Side-chain swaps in a minibinder against a Bacteroidales guanylate cyclase domain

A phenylalanine on one of the target's strands lay at the heart of this site, with several side chains of a 69-residue helical minibinder gathered around its ring. The target was a guanylate cyclase domain-containing protein from Bacteroidales. Every structure and every verdict on binding here came from computer prediction, with nothing measured.

Target sequence: MDKYVQTRNRFVVFLDIMGFKDRVARNSAETLYDELTEFNKDITNIINEVQQIKMGELPKDNSSGNGVIKSETENNGIMLAQFSDSIVLFSQNDSKEDLLVICDVAAKIIKTAIHRNRPIPLKGALAEGIITCDMSKQLFFGQALIDAYLLEENVQYYGIVVHHTAEQSILDSKSDLFHNVKVPLKSGNIEHYEVVWYKDYVDEARKGLERIRLSVSDSPRKYIDNTKMIINTFIANQK

Starting binder: SDEDLSAAELSRLLFMAFKAGDAKSARRFARSLMKKLKDPELKKGFREQYRAWSRKIGGKPEPIDDDSS

In silico complex, binder last:
Amino acid sequence: MDKYVQTRNRFVVFLDIMGFKDRVARNSAETLYDELTEFNKDITNIINEVQQIKMGELPKDNSSGNGVIKSETENNGIMLAQFSDSIVLFSQNDSKEDLLVICDVAAKIIKTAIHRNRPIPLKGALAEGIITCDMSKQLFFGQALIDAYLLEENVQYYGIVVHHTAEQSILDSKSDLFHNVKVPLKSGNIEHYEVVWYKDYVDEARKGLERIRLSVSDSPRKYIDNTKMIINTFIANQK
Amino acid sequence: SDEDLSAAELSRLLFMAFKAGDAKSARRFARSLMKKLKDPELKKGFREQYRAWSRKIGGKPEPIDDDSS
Repeated sequence: MDKYVQTRNRFVVFLDIMGFKDRVARNSAETLYDELTEFNKDITNIINEVQQIKMGELPKDNSSGNGVIKSETENNGIMLAQFSDSIVLFSQNDSKEDLLVICDVAAKIIKTAIHRNRPIPLKGALAEGIITCDMSKQLFFGQALIDAYLLEENVQYYGIVVHHTAEQSILDSKSDLFHNVKVPLKSGNIEHYEVVWYKDYVDEARKGLERIRLSVSDSPRKYIDNTKMIINTFIANQK
Repeated sequence: SDEDLSAAELSRLLFMAFKAGDAKSARRFARSLMKKLKDPELKKGFREQYRAWSRKIGGKPEPIDDDSS
């Protein structure tokens, strides 16, 4: 019997790499492996940094120019799983803090990804529900994972759409990280909350979108144009 | 062979098979994964996840353990 197995109501963010098949086809296995390895390192660093800030007890040390605060940071709030071209984040619980932390991590991952040497465009979904996990074996099972995956598959812009299972938690948070808007899905433009990953980051987000457009020979203009429309709609609604 | 793969590797392969719409491979990997799960709570969670995917693909889930309980 594995005593590391835990079943809890959790938040799930499912992120998918856009254009992964083309990336596999156009690159050597070594180049792709190196890119994904470095990206995974970035993701791990983001998770660790967010956890260190949440603790509030570990000031950054700028005196050495190293920036290393802790050599070993436990993954206390956010669990990471990778399924081929997918990045999946799981919270430990379903608190307001868990919601805001997982969304902050996801937003930082999108930001880091679009500014990599070769940009990695991501799209995703946030859901809430029961997840059974065993971290010692990297196993995560539950309905919320499926809900996030299936919603993410329909998303047609570079962003994170909220599944209806998480809507009450979004409302209860009263956070301005979430914006209700008609989001472009394969099934049409449908009203959802989204995670405003580009909040206070609009100029850099637009630069990232341009880098995607310039760096991919078959760049999906639809996804880029839809993302610009989502950003423009958010700006307009703030007025 | 499937017997040499870890539960985590089988979980990833199962997910890939579902993304590709390859129901035969998905069922094969799911059966192999179920054999490697010892914890009853993990088995229950996995059955619920597999059932959810099967419903979304448009059908009743096929058995992935030999109906022994």

That central residue was the target's Phe141. Elsewhere the target offered an aromatic patch (Phe14, Phe83 and Tyr149), an acidic pair (Asp16 and Asp85) and a strand bearing Val5 and Thr7. Each variant was compared with the template, meaning the best design so far, which at first was the starting binder.

1. Isoleucine in place of Arg12 and alanine in place of Lys19, both in the binder's first helix, made predicted affinity much lower. The variant could not be placed reliably on the target. In the template, Arg12 lay against the target's Phe83, while Lys19 formed salt bridges with Asp16 and Asp85 and rested on Tyr149. Alanine has neither the charge nor the reach for that role, a plausible cost, although the two swaps were not separated.

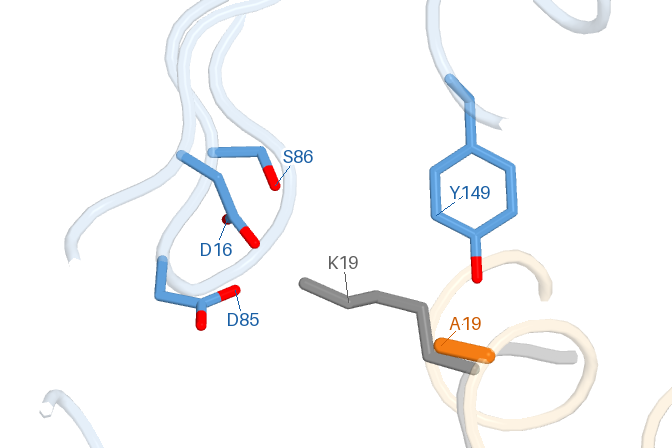
Alanine in place of Lys19, laid onto the template's pose near Asp16, Asp85, Ser86 and Tyr149, with the old side chain gray, the new one orange and target residues blue. Only one of the repeated predictions is pictured each time, with dashes for its possible hydrogen bonds; the text counts only contacts that most of the models share.

2. With valine in place of Ala8 in the first helix and phenylalanine in place of Leu33 in the second, the modelled interaction got much weaker. No dependable bound arrangement emerged. Ala8 had only grazed the target's Lys137 and Leu139, whereas Leu33 had sat against Phe141. Both swaps added bulk, so crowding was one possible cause.

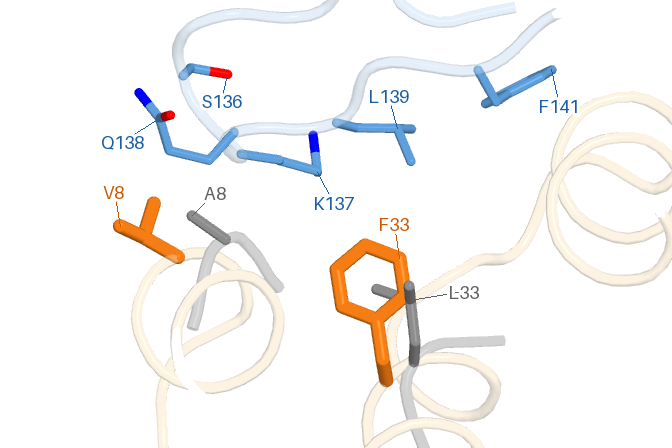
Valine in place of Ala8 and phenylalanine in place of Leu33, near the target's Lys137, Leu139 and Phe141.

3. Glycine in place of Ala8, alanine in place of Leu33 and leucine in place of the loop residue Asp39 were together expected to hurt badly. The binder's position became uncertain. Alanine at 33 would struggle to reach the target's Phe141, glycine tends to loosen a helix, and leucine removed a polar group from beside the target's Val5. Any of these could have contributed.

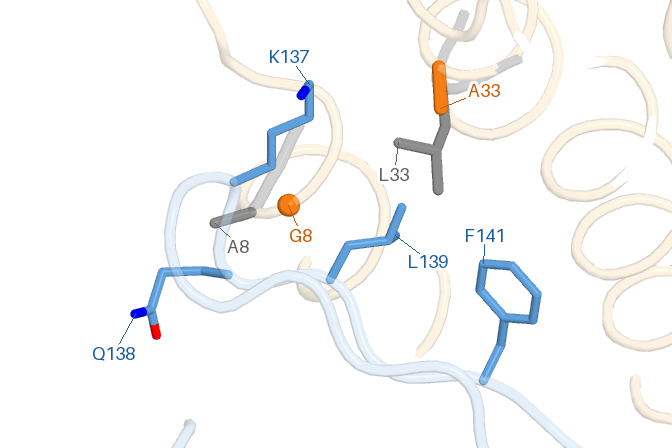
Glycine in place of Ala8 and alanine in place of Leu33, beside the target's Lys137, Leu139 and Phe141.

4. This variant carried isoleucine in place of Ser11 in the first helix and valine in place of Phe46 in the third, and the modelled interface deteriorated sharply. Its docking was too uncertain to read. Ser11 had brushed the target's Phe83, Leu139 and Phe141, and Phe46 had pressed on Phe141. Isoleucine may have been too large for the first spot, or valine too short for the second.

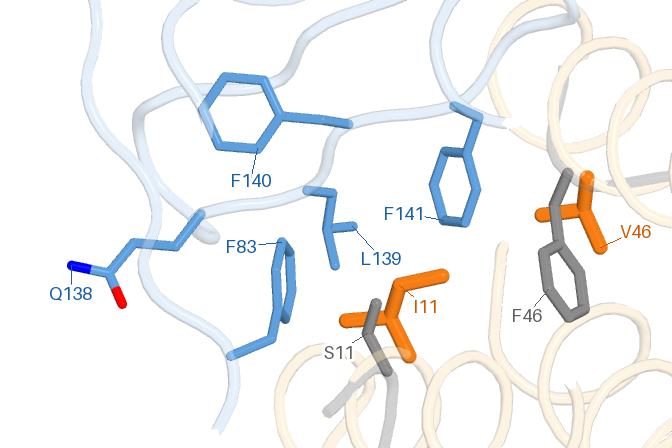
Isoleucine in place of Ser11 and valine in place of Phe46, with the target's Phe83, Leu139 and Phe141.

5. Tyrosine in place of Arg12, joined in the third helix by arginine in place of Leu42 and methionine in place of Gln49, gave far lower predicted affinity. The model settled on no convincing complex. Arg12 had touched the target's Phe83, and Gln49 had spanned Phe141, Gly142 and Ile146. Leu42 had nestled among Val5, Asp134 and Phe141, a largely greasy setting that might suit a charged arginine poorly despite the nearby aspartate.

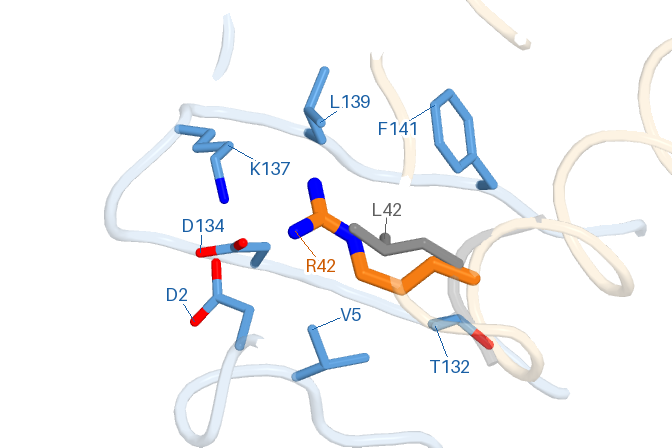
Arginine in place of Leu42, laid onto the template's pose among the target's Val5, Asp134 and Phe141.

6. The first helix received arginine in place of Ala8, alanine in place of Arg12 and histidine in place of Phe15, and the modelled interaction became far weaker. Arg8 hydrogen-bonded to the target's Gln138. His15 bonded to Ser86 and kept the contacts with Phe14 and Phe83, but lost Tyr149, while Ala12 hardly reached Phe83. Farther off, the binder's Leu37 left Phe141, and its Glu41 lost both Val5 and the bond to the Thr7 backbone. The new hydrogen bonds apparently could not repay the lost packing.

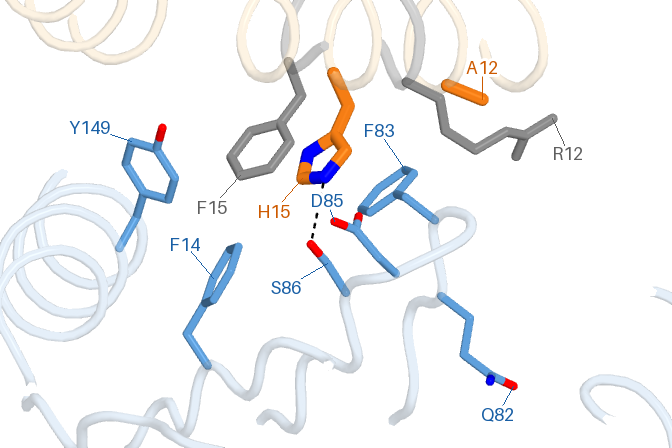
Histidine in place of Phe15 and alanine in place of Arg12, near the target's Phe14, Phe83, Ser86 and Tyr149.

7. Asparagine in place of Ala8, phenylalanine in place of the loop residue Leu37 and aspartate in place of Glu41 in the third helix were expected to hurt severely. No trustworthy binding mode was found. Leu37 had leaned on the target's Phe141, and Glu41 had touched Val5 and hydrogen-bonded to both the side chain and backbone of Thr7. Aspartate keeps the charge but is one carbon shorter, perhaps too short for those bonds.

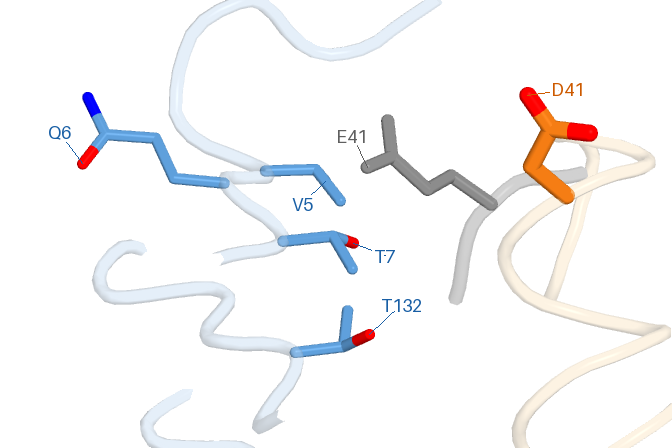
Aspartate in place of Glu41, beside the target's Val5 and Thr7.

8. When tryptophan in place of Phe15 accompanied aspartate in place of Glu41, predicted affinity was much lower. The binder's placement was again unresolved. Phe15 had fitted against the target's Phe14, Phe83 and Tyr149, where a double ring might be too large. However, the aspartate was shared with the previous variant, so the tryptophan could not be singled out.

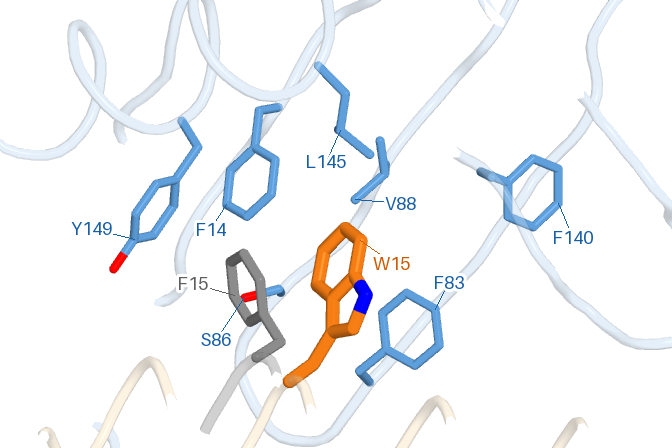
Tryptophan in place of Phe15, among the target's Phe14, Phe83 and Tyr149.

9. Pairing isoleucine in place of Ser11 with tyrosine in place of Asp39 made the modelled interface deteriorate greatly. It yielded no credible complex. Both swaps put bulk where small polar residues had been, Ser11 near the target's Phe141 and Asp39 against Val5. Isoleucine at 11 had now featured in two such setbacks, which made it suspect without proving it responsible.

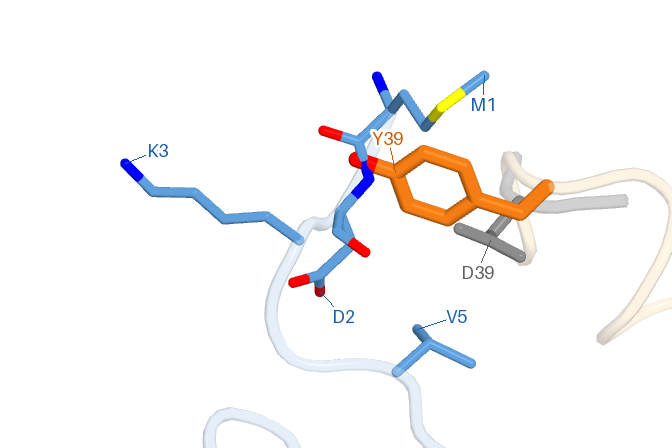
Tyrosine in place of Asp39, laid onto the template's pose near the target's Asp2 and Val5.

10. The third helix took tyrosine in place of Leu42, isoleucine in place of Gln49 and tyrosine in place of Ala52, and the modelled interaction got much weaker. The partners had no well-defined fit. The original residues had tracked the target's surface from Val5 past Phe141 to Ile146. Two large rings and a branched side chain may have prevented the helix from lying close.

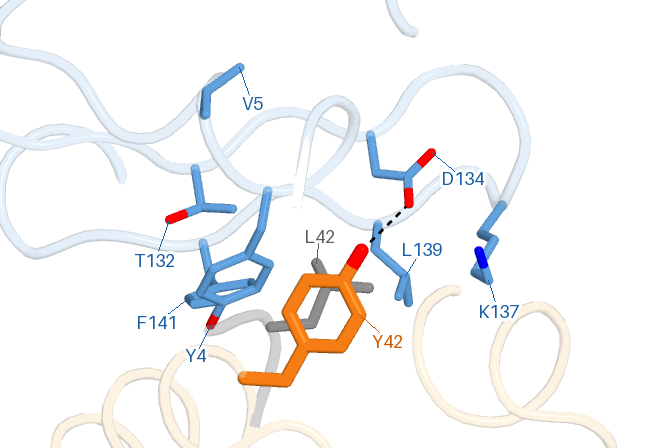
Tyrosine in place of Leu42, near the target's Val5, Thr132, Asp134 and Phe141.

11. Methionine in place of Gln49 and valine in place of Ala52 left predicted affinity about the same. Met49 covered the target's Phe141, Gly142 and Ile146 as glutamine had, and Val52 still met Ile146. The binder's Trp53 gained Tyr149 and its Lys56 gained Ile146, but Ala7, Phe15 and Leu37 lost Leu139, Tyr149 and Phe141, respectively. These changes seemed to cancel, and the template stayed. Tolerance of Met49 here also cast suspicion on the other swaps in variant 5.

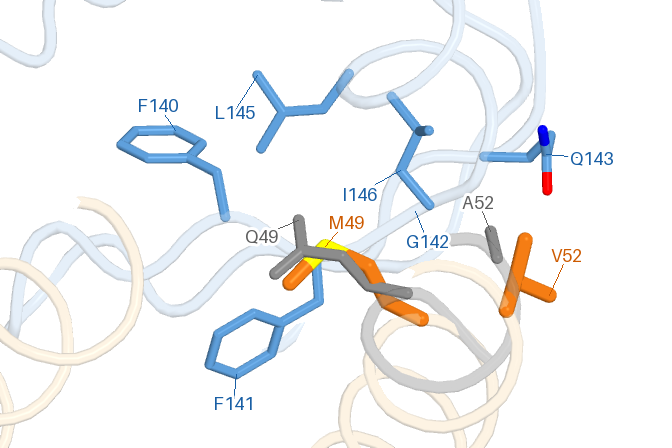
Methionine in place of Gln49 and valine in place of Ala52, along the target's Phe141, Gly142 and Ile146.

12. With methionine in place of Phe15 and leucine in place of Phe46, the modelled interaction got much stronger. Met15 kept the target's Phe14 and Phe83 but gave up Tyr149, and Leu46 stayed against Phe141. The binder's Leu42 gained Thr132, while its Glu41 lost its packing against Val5 and Thr7 and its bond to the Thr7 backbone. These contacts did not explain so large a gain. Possibly slimmer, flexible side chains fitted the target's rings better while retaining enough reach. Both swaps entered the new template.

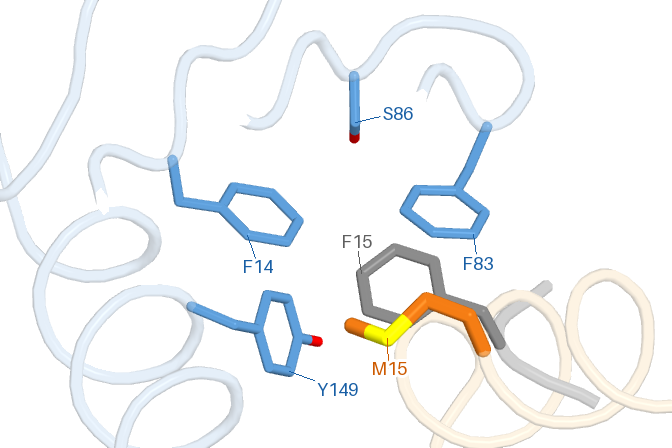
Methionine in place of Phe15, with the target's Phe14, Phe83, Ser86 and Tyr149.

13. Tryptophan in place of Ala8 and histidine in place of Lys19 were expected to hurt considerably. Trp8 only skimmed the target's Gln82, Lys137, Gln138 and Leu139. His19 touched and hydrogen-bonded to Tyr149, but gave up the salt bridges to Asp16 and Asp85 and the bond to Ser86 that lysine made in this template. The binder's Met15 also lost Phe14. Histidine is shorter and mostly uncharged, so, like alanine earlier, it probably served the acidic pair poorly.

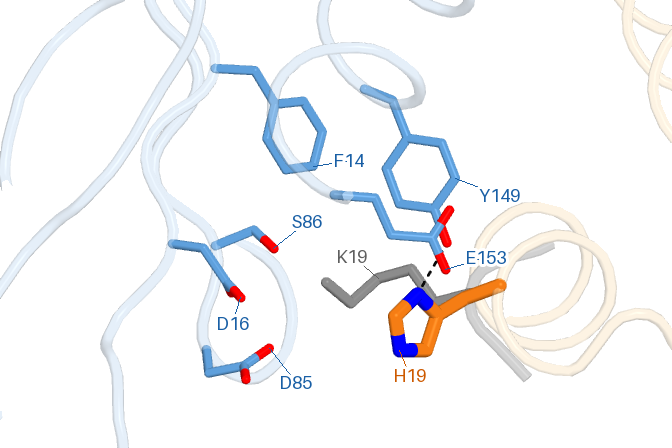
Histidine in place of Lys19, near the target's Asp16, Asp85, Ser86 and Tyr149.

14. The modelled interface improved with isoleucine in place of Phe18, lysine in place of Arg31 and alanine in place of Lys56, one swap per helix. Ile18 met the target's Tyr149, whereas Phe18 had met Ile146. Position 31 made no lasting target contact either way, and Ala56 scarcely reached Leu150, where lysine had rested. The binder's Ser11 closed on Phe141, and its Gln49 moved a hydrogen bond from the backbone of Phe140 to that of Gly142. A snugger seating may have helped, though no swap could be credited alone. All three joined the template.

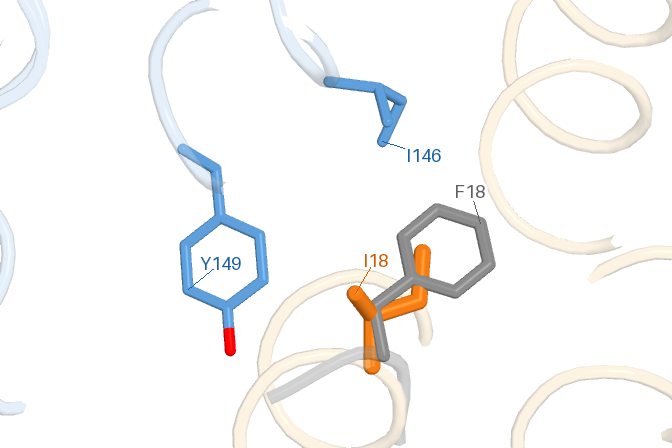
Isoleucine in place of Phe18, beside the target's Ile146 and Tyr149.

15. Valine in place of Met15, combined with leucine in place of Gly45 in the third helix, made predicted affinity far lower. Met15 had reached the target's Phe14, Phe83 and Leu145 in this template, but valine kept only Phe83. Leu45 pressed on Thr132 and Phe141, which glycine had merely brushed. The binder's Met16 gained Ser84 and its Trp53 gained Leu145 and Tyr149, yet Ser11 left Phe141 and Lys19 lost Asp85 and Tyr149. Valine was probably too short, and leucine may have nudged the binder out of position.

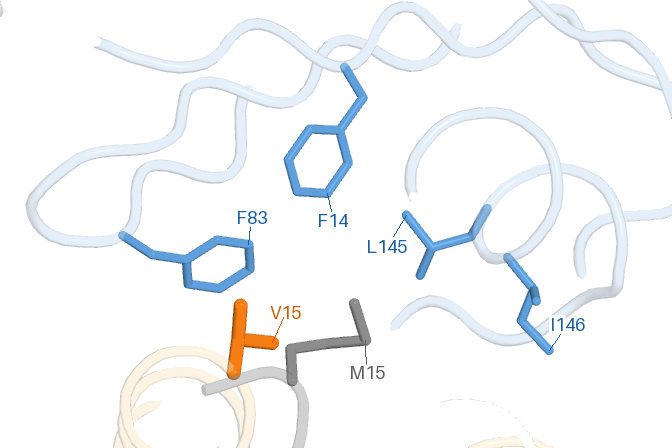
Valine in place of Met15, with the target's Phe14, Phe83 and Leu145.

The best design overall was variant 14, which carried Met15, Ile18, Lys31, Leu46 and Ala56. Its interface was modelled with confidence, and its predicted affinity was far higher than the starting binder's.

Final binder: SDEDLSAAELSRLLMMAIKAGDAKSARRFAKSLMKKLKDPELKKGLREQYRAWSRAIGGKPEPIDDDSS

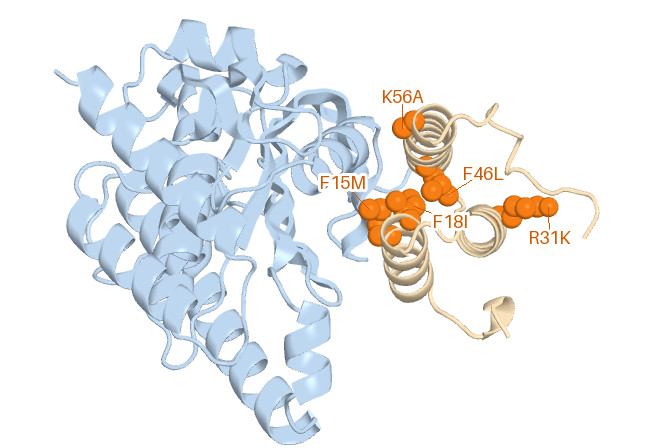
The final complex, with the target pale blue, the binder pale orange and the side chains that differ from the start as orange spheres.

The predictions favored a binder that surrounded the target's Phe141 with leucines at 33, 37, 42 and 46, flanked by a small Ser11 and by Gln49, which also bonded to the Gly142 backbone. At the aromatic patch they favored a long, flexible methionine at 15, with Arg12 along Phe83 and isoleucine at 18 against Tyr149. The acidic pair seemed to want a long, positive lysine at 19. Asp39 and Glu41 supplied hydrogen bonds to the Asp2 backbone and to Thr7, while Ala52 and Trp53 covered Ile146.

The predictions disfavored variants that removed the charge at 19, shortened Glu41, replaced Ala8, put valine at 15 or 46, or added bulk at 11, 33, 37, 39, 42 or 45. Because swaps always came in groups, these cautions remained inferences about each position. Overall, the models preferred medium-sized, flexible hydrophobic side chains against this target's rings, with the salt bridges left intact.